Researcher: An aspartate sits on a loop at the edge of a mostly helical site. The target is an IclR helix-turn-helix domain-containing protein from Bradyrhizobium, possibly just one domain of it, and the binder is a nanobody.

Target: MPQQPPKLYYIARLWIELSQQLERTMIPSTRARPSARSGLVQVGTAVFIGTVEDRPMTATNVADYIGIPRSTVIRHLRTLRRDGRVQEIGGALYRTSSRQLERMLRQDHRTAVKLVRSTSERLSRS

Starting design: QVQLQESGGGLVQAGGSLRLSCAASGRTFMIQIMAWFRQTPGKEREFVAAINLFVGTTLYADSVKGRLTISRGNAKNTVSLQMNVLKPDDTAVYYCAARLLGDYSKYDYWGQGTQVTVSS

Predicted starting complex, target first:
Amino acid sequence: MPQQPPKLYYIARLWIELSQQLERTMIPSTRARPSARSGLVQVGTAVFIGTVEDRPMTATNVADYIGIPRSTVIRHLRTLRRDGRVQEIGGALYRTSSRQLERMLRQDHRTAVKLVRSTSERLSRS
Amino acid sequence: QVQLQESGGGLVQAGGSLRLSCAASGRTFMIQIMAWFRQTPGKEREFVAAINLFVGTTLYADSVKGRLTISRGNAKNTVSLQMNVLKPDDTAVYYCAARLLGDYSKYDYWGQGTQVTVSS
């Protein structure tokens, strides 16, 4: 008998594919080793969320939010700052740089939106 | 390059209501915060209310909580300030202000202001 994939399968696919889209958005043309890219995306994304919400984050805030060690967050913030993706705005607070925000807002995010919508539809049919 | 235009000011009796509107034009896709400030002669501009256009969160000065409400307007890139139970102390020029996403300064864009006069 044919079996429907479990809901976790659709969620796992979304996570992998969406992470690839976020990598292109958050760390375009990075020179970081592949092993570091997931952490860079997580930190960059957390900082972006805080920026959009007008609640910029410290390294501790980011570490608590995404669940990785503070020392790792600090290394990633250093890389992202060097690459022009984030900036420090006093009091050890970080936000997404204006250049990065303009670049990201110019991008077409249709592929990522389609991934989310199609996954939602599949989960509803379970 | 963002331009802001306020409307809806005027004369109103104490206890009355008034609705201000602010329309943004130009490069509006980067506007993160739209806010209202007010100023009486001889005093510095006073923050009244703000709304984050991306996520919808609002912030109010303590002096206006419960009486004034900021919201998105019906038209794109428009915000409104509903002013209820107005007091003579609310008499001021009301300014619309905007801050772009990622700006280092607090508010770079300002309207010309609209007068609100509350008579006793």

Modeller: That aspartate is the target's D54, next to T51, V52 and E53. The site also includes R95 on a strand and a helical stretch bearing S98, L101, E102, L105 and R106. Numbering is sequential along each chain, with no antibody scheme. Every structure and binding change here is a computed prediction, not a measurement.

Researcher: In the binder's CDR3, L101 packs against the target's T51, V52 and L101, and Y104 against its I89 and R95. Does L101→G/Y104→R reduce affinity?

Modeller: Yes, predicted affinity falls sharply, and no reliable complex emerges. Glycine strips away a hydrophobic contact, while arginine brings positive charge toward the target's R95. Either could be responsible.

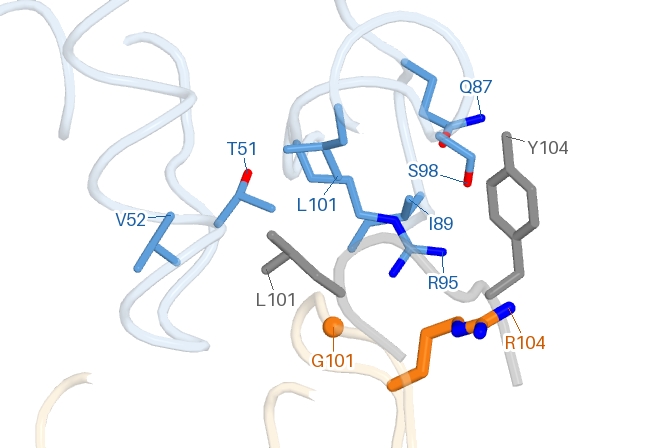
L101→G/Y104→R overlaid on the earlier pose near target V52, R95 and L101, with old side chains gray, new ones orange and target residues blue. Only one of the repeated predictions is pictured each time, with dashes for its possible hydrogen bonds; the description keeps to bonds found in a majority of the models.

Researcher: Evaluate F29→Y/L101→F. The binder's F29, in CDR1, has no stable contact, and its L101 lies on the patch around target V52.

Modeller: There is no discernible effect on predicted affinity, so the starting design remains the incumbent. Y29 hydrogen-bonds to the target's E102 and packs against it and R106, while F101 keeps the leucine's contacts and adds L105. The patch seems to accept an aromatic ring, but the added contacts bring no net gain.

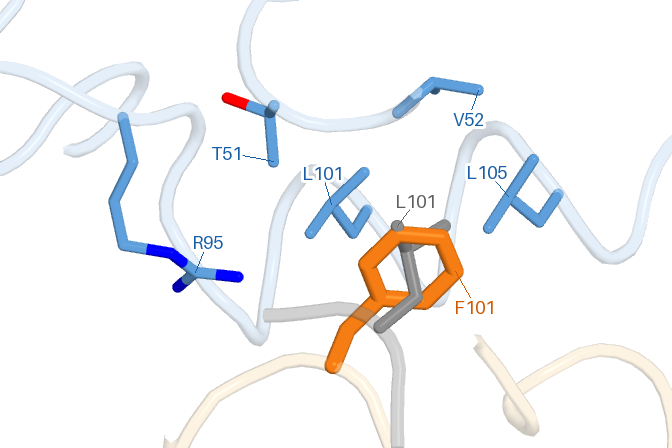
L101→F beside target T51, V52, L101 and L105.

Researcher: The binder's R27 only grazes target E102, and its I33 rests on D54. What does R27→K/I33→T in CDR1 do to affinity?

Modeller: It reduces it, in the prediction. K27 forms a salt bridge with E102, but T33 loses steady contact, and the binder's V55 leaves target E53. Thinner coverage around D54 may outweigh the new charge pair.

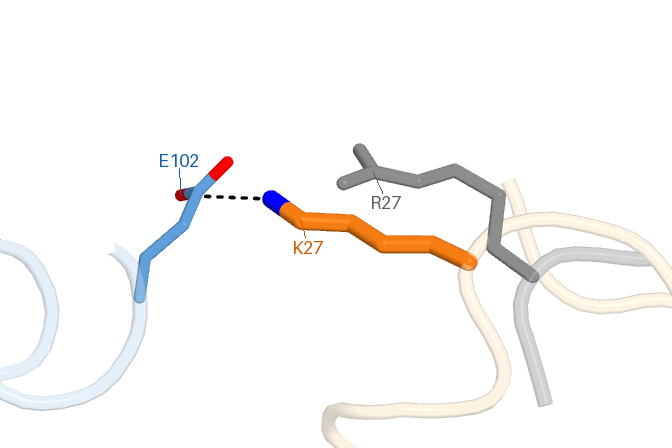
R27→K beside target E102.

Researcher: Would I regret ordering L101→E/G102→D? The binder's L101 covers the hydrophobic patch, and its G102 backbone hydrogen-bonds to target S98.

Modeller: Probably. Modelled binding gets far worse, with no dependable docking. Burying a glutamate against valine and leucine is the likelier problem, since a charge gives up its water with nothing to compensate, though this design doesn't separate the mutations.

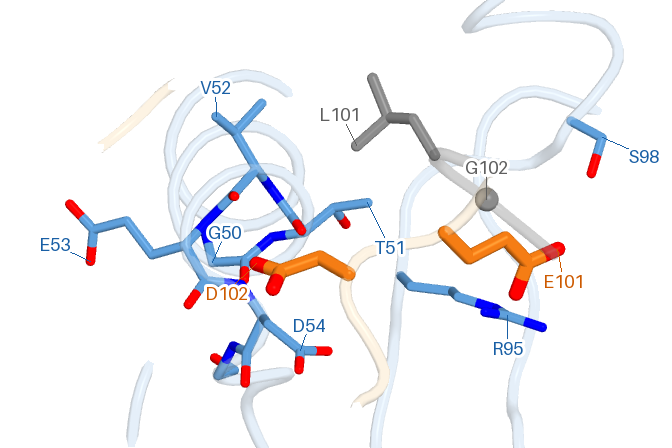
L101→E/G102→D overlaid on the earlier pose near target T51, V52, R95 and S98.

Researcher: The binder's N52, in CDR2, hydrogen-bonds to the backbone of target V52, and its R99, in CDR3, forms a salt bridge with D54. Does N52→E/R99→D damage the interface?

Modeller: Yes, binding is predicted to suffer badly, and the nanobody finds no convincing position. Both mutations put acids near the target's E53 and D54, plausibly replacing attraction with repulsion.

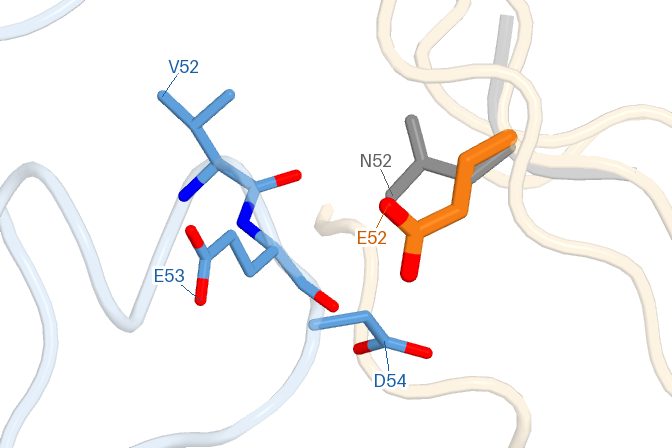
N52→E overlaid on the earlier pose near target V52, E53 and D54.

Researcher: Does N52→D alone, at the binder's link to the V52 backbone, lower affinity?

Modeller: Yes, predicted affinity drops steeply, again without a trustworthy pose. Aspartate has nearly the shape of asparagine, but it is negative and lacks the amide that can donate a hydrogen bond. That suggests this spot needs a neutral donor.

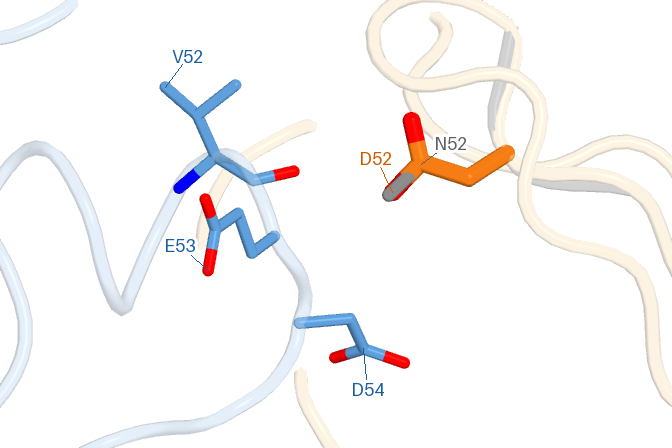
N52→D overlaid on the earlier pose near target V52, E53 and D54.

Researcher: Assess R99→K/D103→F. The binder's R99 pairs with D54, while its D103 just brushes target R95 and S98.

Modeller: Computed affinity decreases. K99 keeps the salt bridge, and the F103 backbone hydrogen-bonds to R95, so the contacts don't explain the loss. Lysine may grip a carboxylate less well than arginine's forked tip, or phenylalanine may suit the loop poorly.

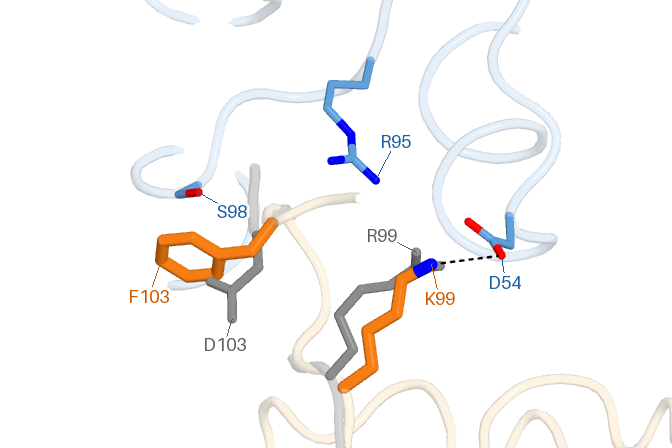
R99→K/D103→F beside target D54, R95 and S98.

Researcher: What does N52→S/Y104→S do to affinity? It replaces the binder's link to the V52 backbone and its ring against target I89 and R95.

Modeller: It greatly reduces predicted affinity and leaves the binding mode uncertain. Serine may be too short to reach as asparagine does, and at 104 it offers R95 neither a ring nor an opposite charge. Their shares of the loss are unknown.

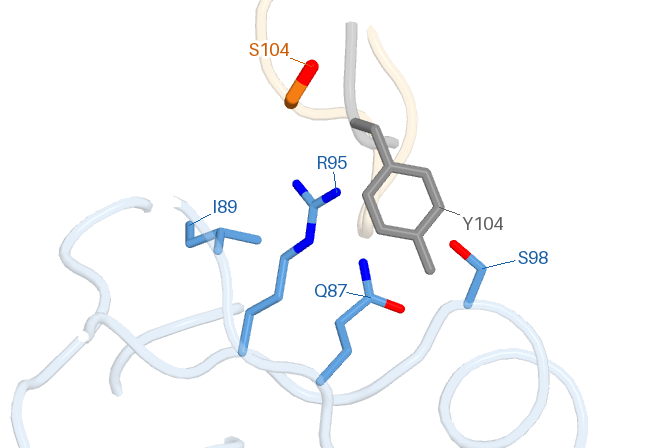
Y104→S beside target Q87, I89, R95 and S98.

Researcher: Is N52→D/D103→G an order I'd regret? The binder's N52 holds the V52 backbone, and D103 sits at the fringe of R95 and S98.

Modeller: Probably, as expected binding is far worse and no credible complex forms. N52→D does that alone, so we learn only that glycine at 103 doesn't rescue it. The starting design is still the incumbent.

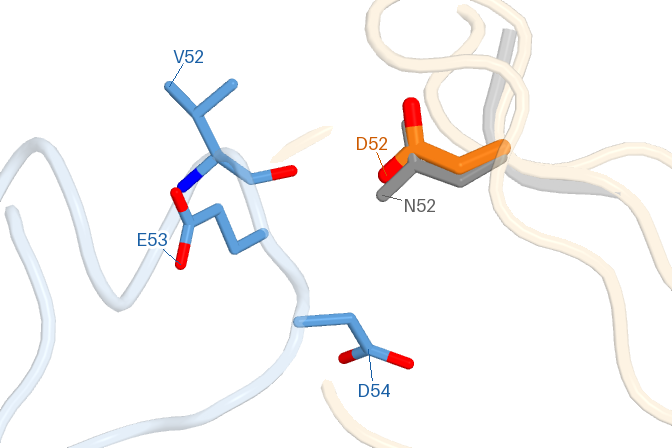
N52→D overlaid on the earlier pose beside target V52, E53 and D54.

Researcher: The binder's G102 bonds to target S98 through its backbone, and D103 hardly meets R95 and S98. Does G102→D/D103→K harm the interface?

Modeller: No, it is predicted to benefit binding, and this becomes the incumbent. D102 keeps the backbone bond and packs on S98, despite lying near the target's like-charged E102. K103 has no lasting contact, but the binder's L101 gains a backbone hydrogen bond to R95. The pair may seat CDR3 better, though neither mutation can be credited alone.

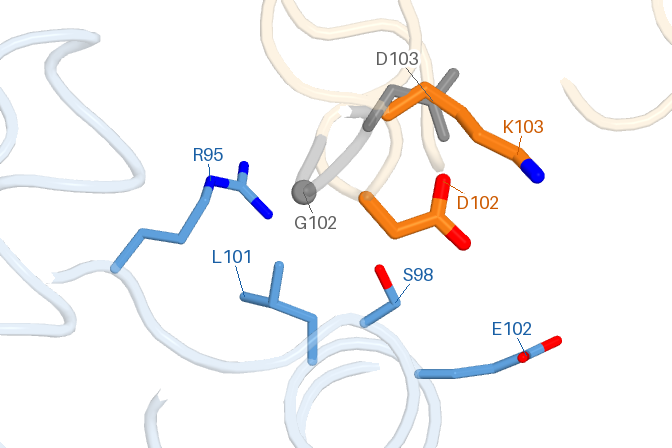
G102→D/D103→K beside target R95, S98, L101 and E102.

Researcher: On that incumbent, the binder's I33 packs against D54. Does I33→W reduce affinity?

Modeller: No, predicted affinity stays about the same, and the incumbent stands. W33 hydrogen-bonds to D54, presumably through its indole NH, and the binder's F29 and M30 gain helix contacts. However, its L101 loses target L105 and its D102 loses the backbone bond to S98, so gains and losses may cancel.

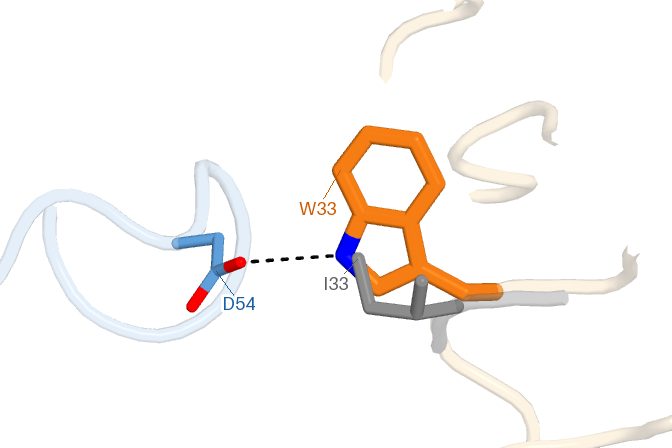
I33→W beside target D54.

Researcher: Evaluate V55→I/Y104→H. The binder's V55 lies against target E53, and its Y104 against P56, I89 and R95.

Modeller: Modelled affinity decreases. I55 still touches E53, but H104 keeps only I89 and R95, and the binder's F29 slips off target R106. The smaller ring may cover less surface without offering R95 an opposite charge, although isoleucine could also contribute.

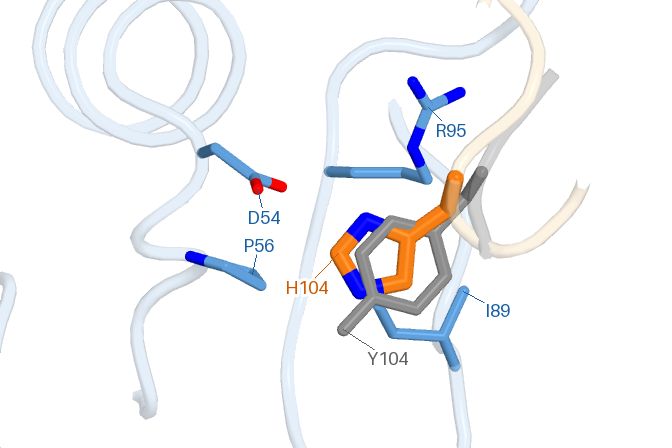
Y104→H beside target D54, P56, I89 and R95.

Researcher: The binder's L101 now touches target T51, L101 and L105, with a backbone bond to R95. What does L101→I do to affinity?

Modeller: It raises predicted affinity, giving a new incumbent. I101 retains those contacts and adds V52. Elsewhere, the binder's F29 reaches L105, its M30 shifts from L105 to E102, and its D102 loses the backbone bond to S98. Isoleucine branches closer to the backbone and probably fits this patch more snugly.

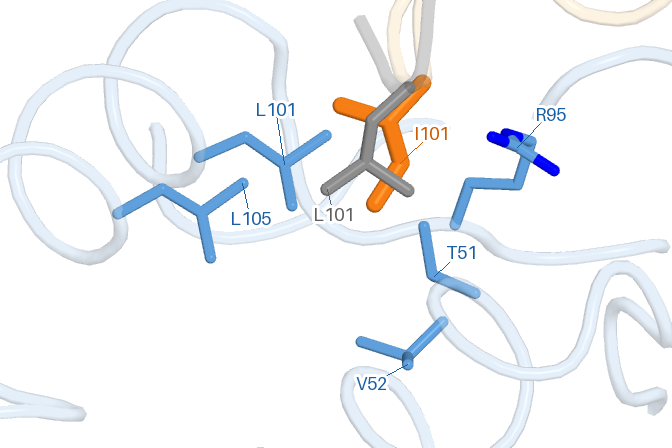
L101→I beside target T51, V52, L101 and L105.

Researcher: With the binder's M30 packed against target E102, would I regret ordering M30→D?

Modeller: Probably. Predicted binding gets far worse and no pose is reliable, so the incumbent keeps its methionine. Aspartate likely repels E102 and cannot supply the same long, nonpolar surface.

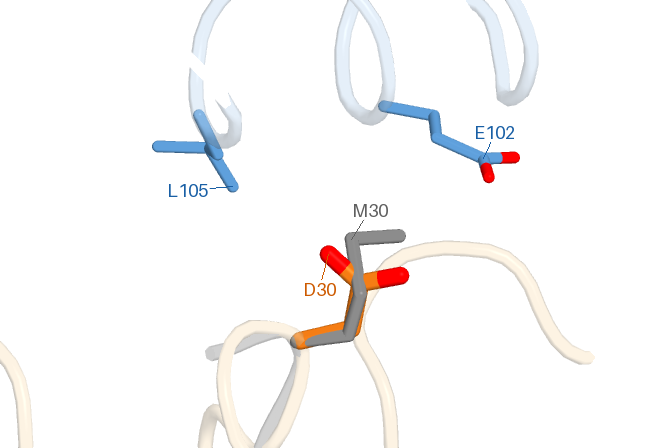
M30→D overlaid on the earlier pose near target E102 and L105.

Researcher: The binder's I33 now only skims D54, while Y104 hydrogen-bonds to target Q87 and packs on I89 and R95. Does I33→W/Y104→D damage the interface?

Modeller: No, predicted binding improves, and this design takes over. W33 both hydrogen-bonds to and packs on D54, and D104 forms a salt bridge with R95, although the binder's I101 loses its backbone bond there. The earlier neutral result for I33→W points toward the new charge pair, but that incumbent differed, so both mutations may matter.

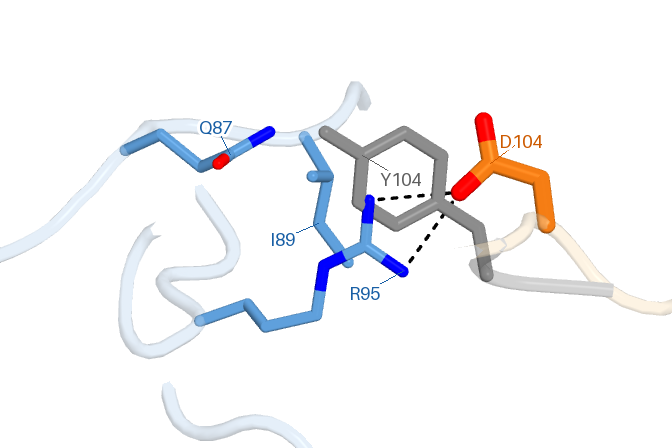
Y104→D beside target Q87, I89 and R95.

Researcher: Which design is best overall?

Modeller: That last one, carrying I33→W/L101→I/G102→D/D103→K/Y104→D. Its interface is confidently modelled, and its predicted binding is far better than the start's.

Final design: QVQLQESGGGLVQAGGSLRLSCAASGRTFMIQWMAWFRQTPGKEREFVAAINLFVGTTLYADSVKGRLTISRGNAKNTVSLQMNVLKPDDTAVYYCAARLIDKDSKYDYWGQGTQVTVSS

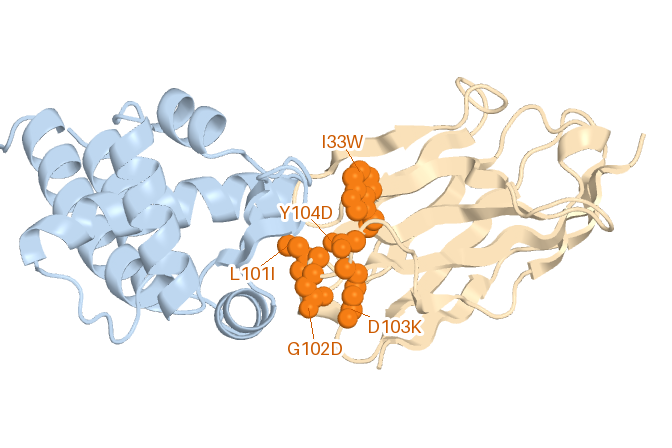
The whole final complex, with the target pale blue, the binder pale orange and side chains that differ from the start as orange spheres.

Researcher: What does this target want from a binder?

Modeller: The predictions favor a hydrophobic side chain at binder position 101, best isoleucine, against the target's T51, V52, L101 and L105. They favor N52 bonded to the V52 backbone, which Q32 also holds, and R99 with W33 around D54. Binder F29 and M30 cover the helix near target E102, with R27 supplying an opposite charge. In the rest of CDR3, they favor D102 against S98, introduced together with K103, and D104 facing R95.

Acids therefore need careful placement. The predictions argue clearly against them at binder positions 30 and 52, near the target's own acids. With less certainty, because those mutations come in pairs, they disfavor an acid at 99, glycine or glutamate at 101, and arginine, serine or histidine at 104.